# Antibody variants against an Onchocercidae TPR protein

The target is a TPR_REGION domain-containing protein from Onchocercidae.

Target sequence: MEWRNELDLYESGLQVCPNNAKIHYNIAKIMADNGDINRATVNYINALRLNPTYENAMNNLANIYLKYDRNIEAEQLLRKAIKIRPSFAAAWMNLGLAQLAQKRYKVNI

Starting antibody Fv, with heavy (HC) and light (LC) chains each numbered sequentially: VH: QVQLVQSGAEVKKPGASVKVSCKASGYTFTKSSLHWVRQAPGQGLEWMGETIEAVDLTTYNEKFKGKATMTRDTSTSTAYMELSSLRSEDTAVYYCTIQKNIAIGFEYWGQGTLVTVSS VL: DIVMTQTPLSLSVTPGQPASISCRSSQSLDDGGGSSYLEWYLQKPGQSPKLLIYKVTNRFSGVPDRFSGSGSGTDFTLKISRVEAEDVGVYYCFQRSVLPYTFGQGTKLEIK

A model of the two together, with the target as the first chain:
């Protein structure tokens, strides 16, 4: 499968540049696109550990949290992403989804 | 000279709460992640969760979500873990441990805090 | 959750003899963005755990070269070429490639 070859390339890049946040971000995207959410999450977390202002990683990790009804955690990440880049349209949209999901929870209590 | 010094042993009744502290020194608190690991008497190790200080991101093992709350105070370089609604099966030694390099692992460990839950 | 299964659970070794501990994961650790994060820890009696091996094969600082790690996929091994009295304790494998991170159940090493 083509994504396994691409993954092998990024993992090879980690052997050379183990502290490259973008490589972790790219591995996480591939894992998420192929349904391996628990590995994708680890790699987005590692990207953020290496680059704490990586707003694309924040948005994508928040997307995972939204899928698993972790709406408070998603909102916290998205607010950080928007603070770094106020023009980040996807992060604003996802923030709205997180807030809407939380309102449904409060209405049901 | 990284050091992690944990609060002392606690004895609690079922239904109570406990807050374990982990004071860090000898490194930059904001450039690491801090993990919590538990060990029930005579049992193995179990990962509970981590906090990445620089991002203010906490990730829990789902098994402990709702049981454990991990917080910190950066002004005192102290991490906390609060356990709520204690039951006898929460009796364990609780360790804090630090990961400074994502490639390496848990390089530095606290001495452990025994929490005993008995009626 | 990935189950990490260690064998044997207990092992008694004459000083100077080799020891080998197996760790098997319920899923491959090789094909993910963190697939190389397989570690070994030693917990000596009454002490906190200490890191021995990281990323399958790398000895942590200060760990004697009689300790070696190997493996890939689902099968991993810790070897001690010549066991010494100070090696007594419980050995844990640990994966942090896939959330939640999980330890093996431990292998107790004793001197005969």
């Amino acid at each position: 499968m083509e994504w396994r070859n691409e993954l092998d390339l990024y993992e090879s890049g980690l052997q050379v540049c183990p502290n490259n946040a973008k490589i972790h971000y790219n591995i996480a995207k591939i894992m998420a696109d192929n349904g391996d959410i628990n590995r994708a999450t680890v790699n987005y977390i590692n990207a953020l550990r290496l680059n704490p202002t990586y707003e694309n990683a924040m948005n994508n990790l928040a997307n995972i949290y939204l899928k698993y009804d972790r709406n408070i955690e998603a909102e916290q990440l998205l607010r950080k992403a928007i603070k770094i880049r106020p023009s980040f349209a996807a992060a604003w949209m996802n923030l709205g989804l997180a807030q809407l999901a939380q309102k449904r929870y409060k209405v049901n209590i | 000279q990284v050091q992690l010094v944990q609060s002392g042993a606690e004895v609690k009744k079922p239904g109570a709460s406990v807050k374990v502290s982990c004071k860090a020194s000898g490194y930059t608190f904001t450039k690491s992640s801090l993990h919590w690991v538990r060990q029930a008497p005579g049992q193995g190790l179990e990962w509970m969760g981590e906090t990445i200080e620089a991002v203010d991101l906490t990730t829990y093992n789902e098994k402990f979500k709702g049981k454990a709350t991990m917080t910190r105070d950066t002004s005192t370089s102290t991490a906390y873990m609060e356990l709520s609604s204690l039951r006898s099966e929460d009796t364990a030694v609780y360790y804090c441990t630090i990961q400074k390099n994502i490639a390496i692992g848990f390089e530095y460990w606290g001495q452990g805090t025994l929490v005993t839950v008995s009626s | 959750d990935i189950v990490m299964t260690q064998t044997p659970l207990s092992l008694s070794v004459t000083p100077g003899q080799p020891a080998s501990i197996s760790c098997r994961s319920s899923q491959s650790l090789d094909d993910g963005g963190g697939s190389s994060y397989l570690e070994w820890y030693l917990q000596k009696p009454g002490q906190s755990p200490k890191l021995l091996i990281y990323k399958v094969t790398n000895r942590f600082s200060g760990v004697p070269d009689r300790f070696s790690g190997s493996g890939s996929g689902t099968d991993f091994t810790l070897k001690i070429s010549r066991v010494e009295a100070e090696d007594v304790g419980v050995y844990y494998c640990f994966q942090r490639s896939v959330l939640p991170y999980t330890f093996g159940q431990g292998t107790k090493l004793e001197i005969k």

All structures and binding outcomes here are computed predictions, not measurements.

## The loops around target Val42 and Arg49

What happens on changing LC Gly32 to Thr and LC Ser97 to Asp? The glycine has no stable contact, and the serine grazes target Arg39 and Val42.

Prediction: The pair is expected to make little difference, so the starting design stays. Thr32 rests against target Met31 without evident benefit, while Asp97 remains as peripheral as the serine.

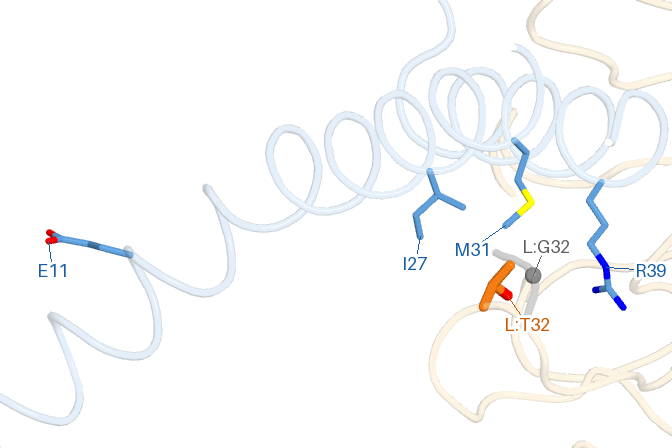
LC Gly32 to Thr, with the old residue gray, the new orange, and target Glu11, Ile27, Met31 and Arg39 blue. In every panel, a dashed line is a polar contact in that particular model; the description keeps to bonds found in a majority of the models.

What about HC Ile52 to Asp with LC Leu99 to Gly? The isoleucine lies against target Ile45 and Arg49, the leucine against target Thr41 and Val42.

Prediction: This variant is predicted to be very harmful and is dropped. It has no reliable modelled placement on the target. Removing two hydrophobic side chains probably undermines the interface, though their effects cannot be separated.

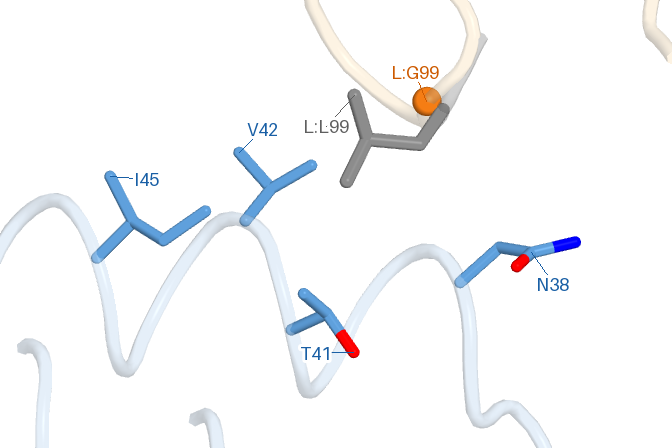
LC Leu99 to Gly, overlaid on the earlier pose, with target Asn38, Thr41, Val42 and Ile45.

How do HC Lys100 to Pro and LC Ser97 to Asn fare? The lysine has no lasting target contact, and the serine skims target Arg39 and Val42.

Prediction: Together they are expected to help, giving the best design so far. Pro100 brushes target Arg49, and Asn97 keeps the serine's faint contacts. HC Gln99 gains hydrogen bonds to target Arg49, including through the backbone, while HC Glu50 loses its salt bridge there. Proline may hold the loop in a shape that presents Gln99.

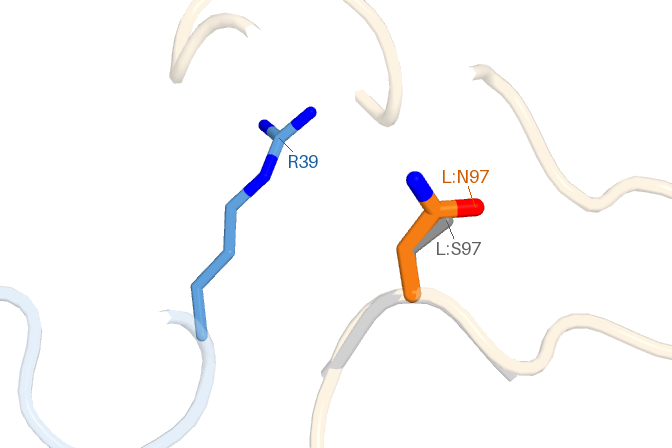
LC Ser97 to Asn beside target Arg39.

What follows from HC Ile102 to Trp and LC Tyr101 to Met? The isoleucine nestles among target Asn46, Arg49 and Leu50, and the tyrosine covers target Val42.

Prediction: These changes are expected to hurt badly, and neither is kept. No dependable bound arrangement emerges. Tryptophan may be too large for its site, or flexible methionine may be a poor substitute for the ring.

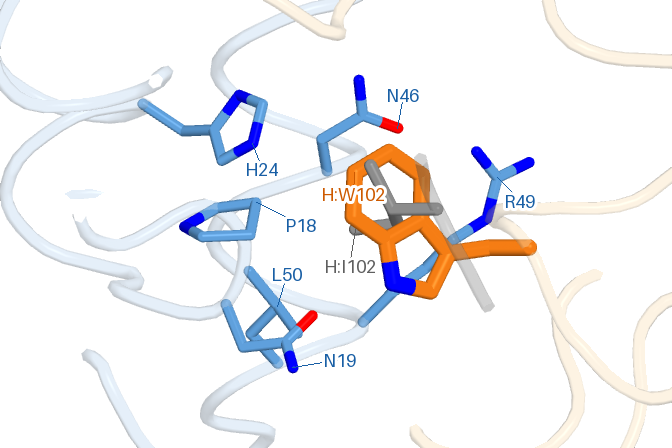
HC Ile102 to Trp with target His24, Asn46, Arg49 and Leu50.

What comes of HC Ser33 to Ala and HC Ala103 to Asp? The serine presses against target Arg49 and hydrogen-bonds to it, while the alanine just reaches target Pro18.

Prediction: The pair is predicted to be helpful and joins the best design so far. Ala33 only grazes target Arg49, Asp103 brushes target Pro18 and Asn19, and HC Ile102 now meets target His24. The serine's hydrogen bond seems dispensable, perhaps because HC Gln99 already engages that arginine.

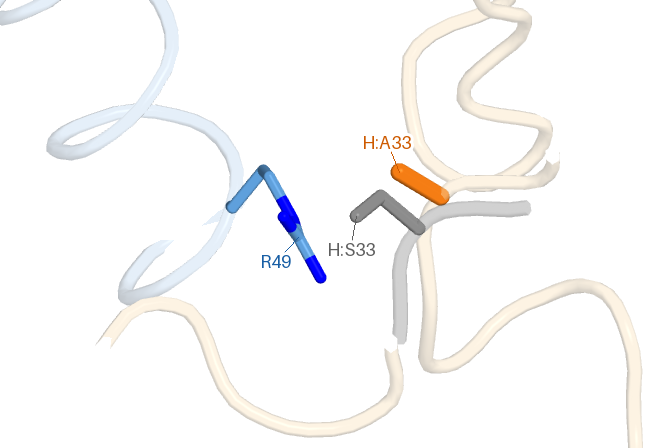
HC Ser33 to Ala beside target Arg49.

## The first light-chain loop and the heavy-chain contacts

What is the effect of LC Gly32 to Pro and LC Gly33 to Asn? These glycines lightly touch target Glu11 and Ile27, respectively.

Prediction: The changes are predicted to be harmless but bring no gain, and are not adopted. The binder shifts, with Pro32 against target Ile27 and Met31 and Asn33 against target Ile27. Extra contact with this patch appears to count for little.

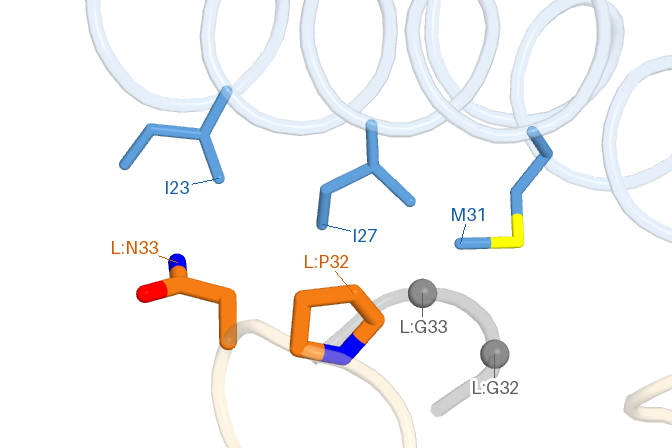
LC Gly32 to Pro and Gly33 to Asn near target Ile23, Ile27 and Met31, with the old binder overlaid on the new pose.

How does a variant combining HC Ala33 to Pro, LC Asp31 to Asn and LC Gly33 to Asn do? The alanine grazes target Arg49, the aspartate skims target Leu7, Glu11, Met31 and Arg39, and the glycine brushes target Ile27.

Prediction: The combination is expected to hurt greatly and is discarded. HC Pro33 leans on target Arg49, LC Asn33 leans on target Ile27, and LC Asn31 grazes target Ile27, Met31 and Asn43. LC Asp30 gains a backbone hydrogen bond to target Arg39. These contacts do not explain the loss, though proline might strain its loop.

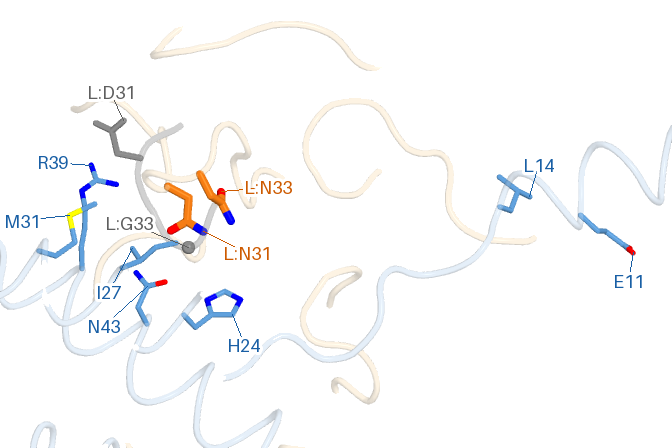
LC Asp31 to Asn and Gly33 to Asn with target Ile27, Met31, Arg39 and Asn43.

What if LC Asp31 to Asn and LC Gly33 to Asn instead accompany HC Val55 to Ile? The light-chain residues start with those same faint contacts, and the valine sits against target Leu48 and Pro52.

Prediction: This set is expected to be neutral and is not retained. Ile55 keeps the valine's partners, Asn31 hydrogen-bonds to target Asn43, and Asn33 brushes target Glu11 and Gln15. Tolerance of both asparagines here points to HC Pro33 as the previous variant's likely problem.

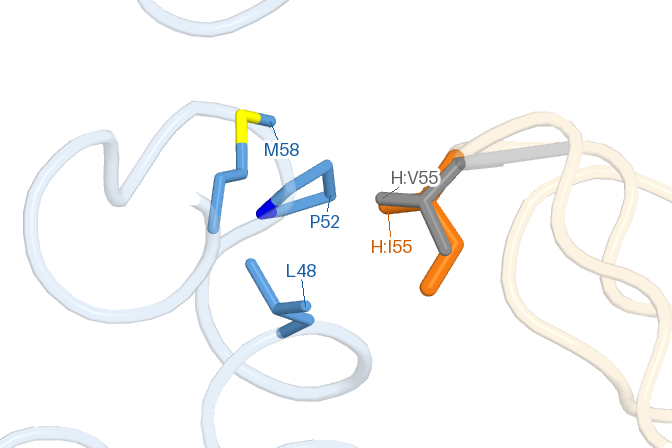
HC Val55 to Ile with target Leu48, Pro52 and Met58.

Where do HC Ser32 to Thr and LC Gly33 to Ala lead? The serine just reaches target Arg49, and the glycine target Ile27.

Prediction: They are expected neither to help nor to hurt, so the best design so far stands. Thr32 still only grazes target Arg49, while Ala33 settles against target Ile27. The added methyl groups are probably too peripheral to matter.

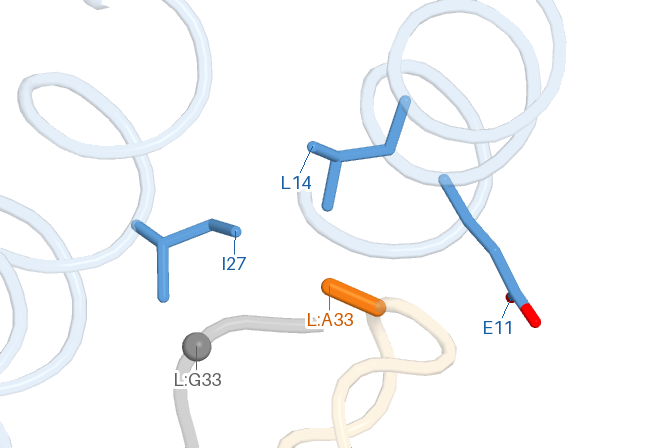
LC Gly33 to Ala near target Glu11, Leu14 and Ile27, with the old binder overlaid on the new pose.

## The third loops and their surroundings

What results from HC Asn101 to Thr and LC Asn97 to Tyr? The former lightly touches target Asn19 and Arg49, the latter target Asn38, Arg39 and Val42.

Prediction: The pair is predicted to be strongly harmful and is set aside. Thr101 brushes target Arg49, while Tyr97 lies against target Arg39 and hydrogen-bonds to it. LC Ser28 loses its backbone hydrogen bond to that arginine, and HC Ile102 leaves target His24. The bulky tyrosine may disturb its neighbours, but the threonine could also contribute.

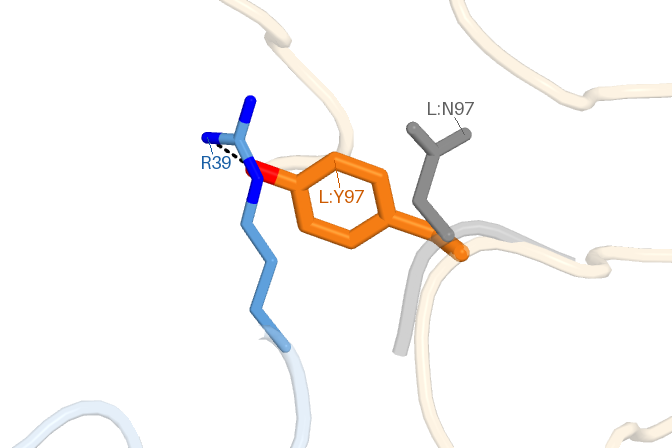
LC Asn97 to Tyr beside target Arg39.

How about HC Thr58 to Ile, HC Asn101 to Glu and HC Ile104 to Val? The threonine skims target Arg70 and Glu73, the asparagine skims target Asn19 and Arg49, and Ile104 has no stable contact.

Prediction: This trio is expected to help, and the variant becomes the best design so far. Ile58 keeps the same faint contacts, Glu101 grazes target Arg49, and Val104 finds no steady partner. Elsewhere, HC Leu57 meets target Leu77, and LC Leu99 forms a backbone-to-backbone hydrogen bond with target Asn38. HC Ala54 and Ile102 lose their packing against target Pro52 and His24, respectively. The benefit may come from subtle reseating, or from negative charge near target Arg49.

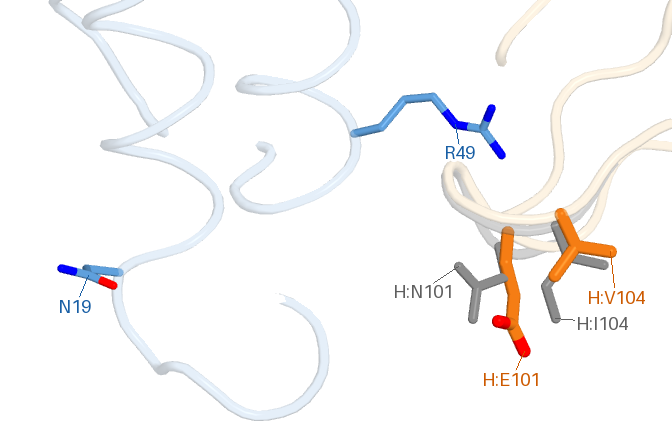
HC Asn101 to Glu and Ile104 to Val with target Asn19 and Arg49.

## The surfaces around target Ile27 and Leu48

What do LC Leu29 to Ile, LC Gly33 to Tyr and LC Tyr101 to Phe do? The leucine brushes target Arg39, the glycine brushes target Ile27, and Tyr101 rests on target Val42.

Prediction: The set is predicted to be harmless, with no advantage, and is not carried forward. Ile29 makes a backbone hydrogen bond to target Arg39, Tyr33 covers target Ile27 and Ile30, and LC Asp31 loses a hydrogen bond to target Asn43. Phe101 still meets target Val42, suggesting that the hydroxyl is unnecessary there.

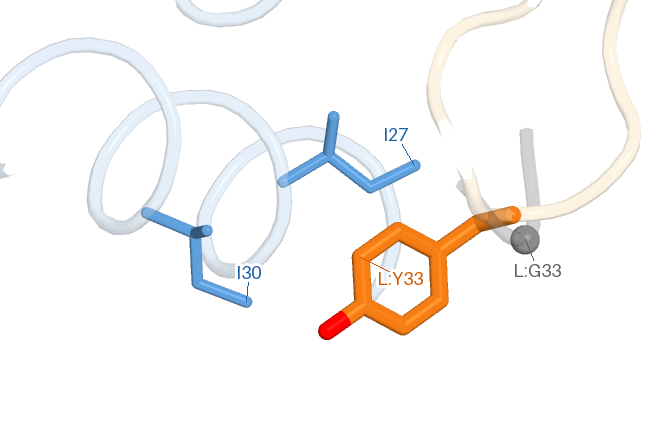
LC Gly33 to Tyr with target Ile27 and Ile30.

What happens with HC Glu50 to Pro and LC Gly34 to Leu? The glutamate now just reaches target Ile45, and the glycine target Ile27.

Prediction: The two are expected to hurt severely and are dropped. Pro50 has no stable contact, while Leu34 lies among target Leu7, Glu11, Ile27 and Met31. The binder shifts: HC Ala33 and Ala54 gain packing, but HC Leu57 leaves target Leu61, and HC Val55 trades target Pro52 and Lys80 for Leu77. Proline may distort the base of its loop, or leucine may push the binder out of position.

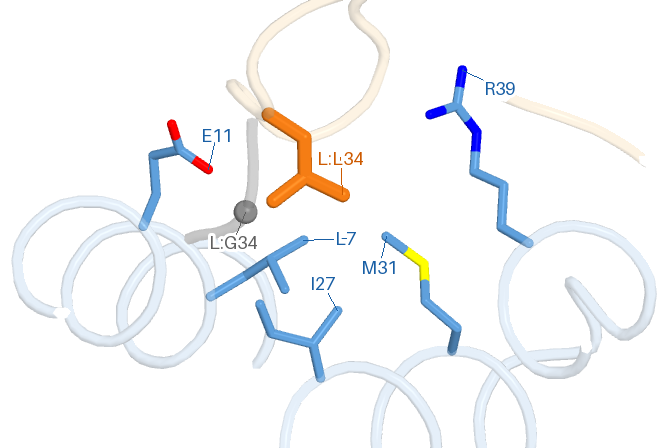
LC Gly34 to Leu with target Leu7, Glu11, Ile27 and Met31.

How do HC Val55 to Ile and HC Ile102 to Val turn out? The valine contacts target Leu48 and Pro52, with a backbone hydrogen bond to target Lys80. The isoleucine contacts target Asn46, Arg49 and Leu50.

Prediction: Little change is expected, and the best design so far stays. Both new residues keep those partners. LC Tyr37 gains a hydrogen bond to target His24, while HC Leu57 loses its packing against target Leu61 and Leu77. Both changed positions appear to accept either branched hydrophobic residue.

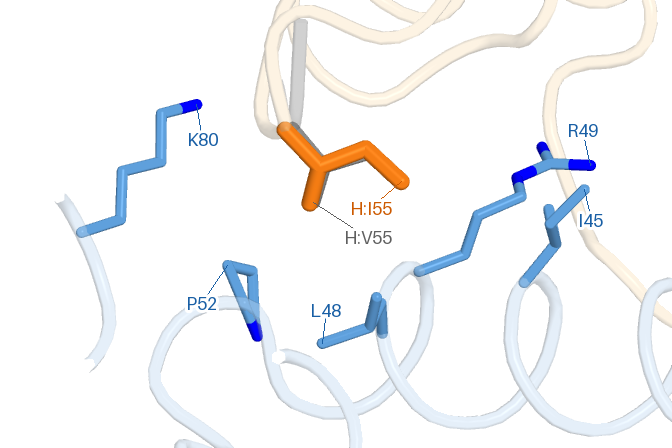
HC Val55 to Ile with target Leu48, Pro52 and Lys80.

What about HC Ser32 to Ala, LC Gly32 to Lys and LC Tyr37 to Glu? The serine grazes target Arg49, the glycine target Ile27, and the tyrosine target His24 and Asn46.

Prediction: This variant is predicted to be harmful and is not kept. Ala32 still brushes target Arg49, Lys32 skims target Ile30, Met31 and Asn34, and Glu37 has no lasting contact. HC Ala54 regains target Pro52, but HC Asp56 loses its salt bridge to target Lys80. LC Asp31 loses its hydrogen bond to target Asn43, and LC Leu99 its backbone pairing with target Asn38. The new charges or the missing ring may unsettle these polar links.

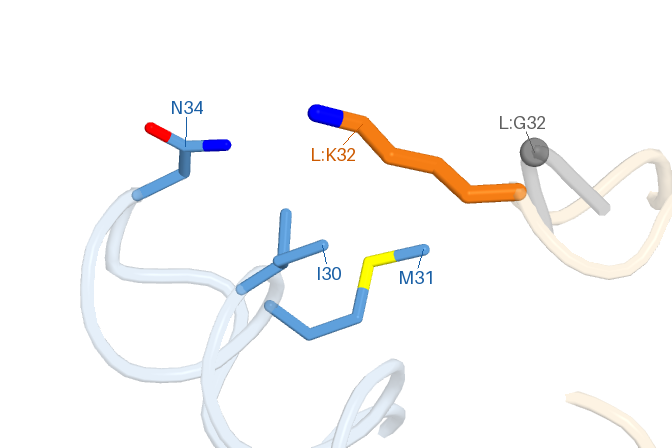
LC Gly32 to Lys with target Ile30, Met31 and Asn34.

What follows from HC Leu57 to Met and LC Leu99 to Asn? Leu57 rests on target Leu61 and Leu77. Leu99 lies against target Asn38, Thr41 and Val42, with backbone hydrogen bonds to that asparagine.

Prediction: The pair is expected to hurt and is discarded. Met57 keeps the leucine's partners and adds target Ile45, while HC Ile52 and Ala54 gain packing. Asn99 retains contact and backbone pairing with target Asn38 but loses target Thr41 and Val42. That lost nonpolar contact is the likelier cause, consistent with the earlier glycine variant, though neither isolates the position.

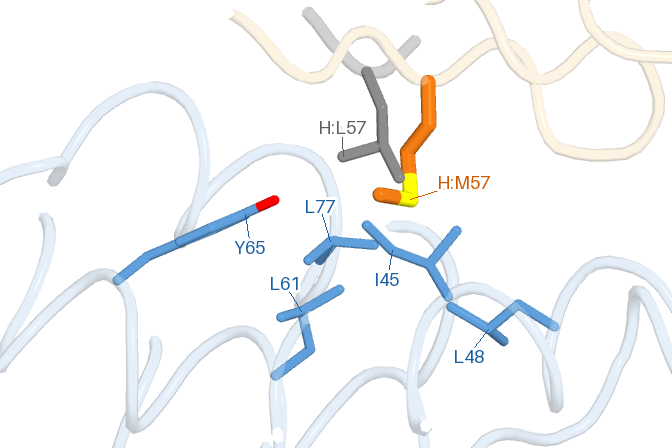
HC Leu57 to Met with target Ile45, Leu61 and Leu77.

## The whole interface

The overall best design carries HC Ser33 to Ala, Thr58 to Ile, Lys100 to Pro, Asn101 to Glu, Ala103 to Asp and Ile104 to Val, plus LC Ser97 to Asn. Together they are expected to help greatly relative to the start, and the interface is modelled with confidence.

Its sequence: VH: QVQLVQSGAEVKKPGASVKVSCKASGYTFTKSALHWVRQAPGQGLEWMGETIEAVDLITYNEKFKGKATMTRDTSTSTAYMELSSLRSEDTAVYYCTIQPEIDVGFEYWGQGTLVTVSS VL: DIVMTQTPLSLSVTPGQPASISCRSSQSLDDGGGSSYLEWYLQKPGQSPKLLIYKVTNRFSGVPDRFSGSGSGTDFTLKISRVEAEDVGVYYCFQRNVLPYTFGQGTKLEIK

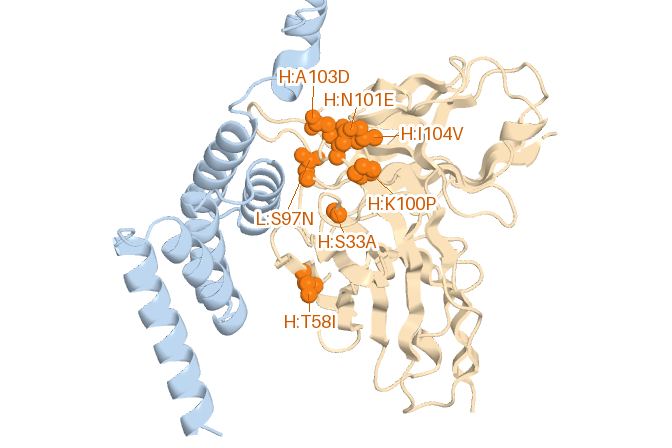
The final complex, with the target pale blue, the binder pale orange and side chains that differ from the start as orange spheres.

The predictions favor hydrophobic side chains along the target's helices: leucine at LC 99 against target Thr41 and Val42, an aromatic ring at LC 101, and isoleucine at HC 52 against target Arg49. Valine or isoleucine suits both HC 55, by target Leu48 and Pro52, and HC 102, by target Asn46, Arg49 and Leu50. HC Leu57 covers target Leu61 and Leu77, and LC Val98 meets target Asn38 and Arg39.

The favored design also gives the target's positive residues polar partners: HC Gln99 for Arg49, HC Asp56 for Lys80, and LC Asp31 and the LC Ser28 backbone for Arg39. The predicted gains come mostly from changes beside the main contact residues, made in groups whose members cannot be credited individually.

The predictions disfavor variants with glycine or asparagine at LC 99, aspartate at HC 52, large rings at HC 102 or LC 97, glutamate at LC 37, or proline at HC 33 or 50, though each came with other changes. Added packing from LC 32 or 33 around target Ile27 and Met31 brings no predicted benefit.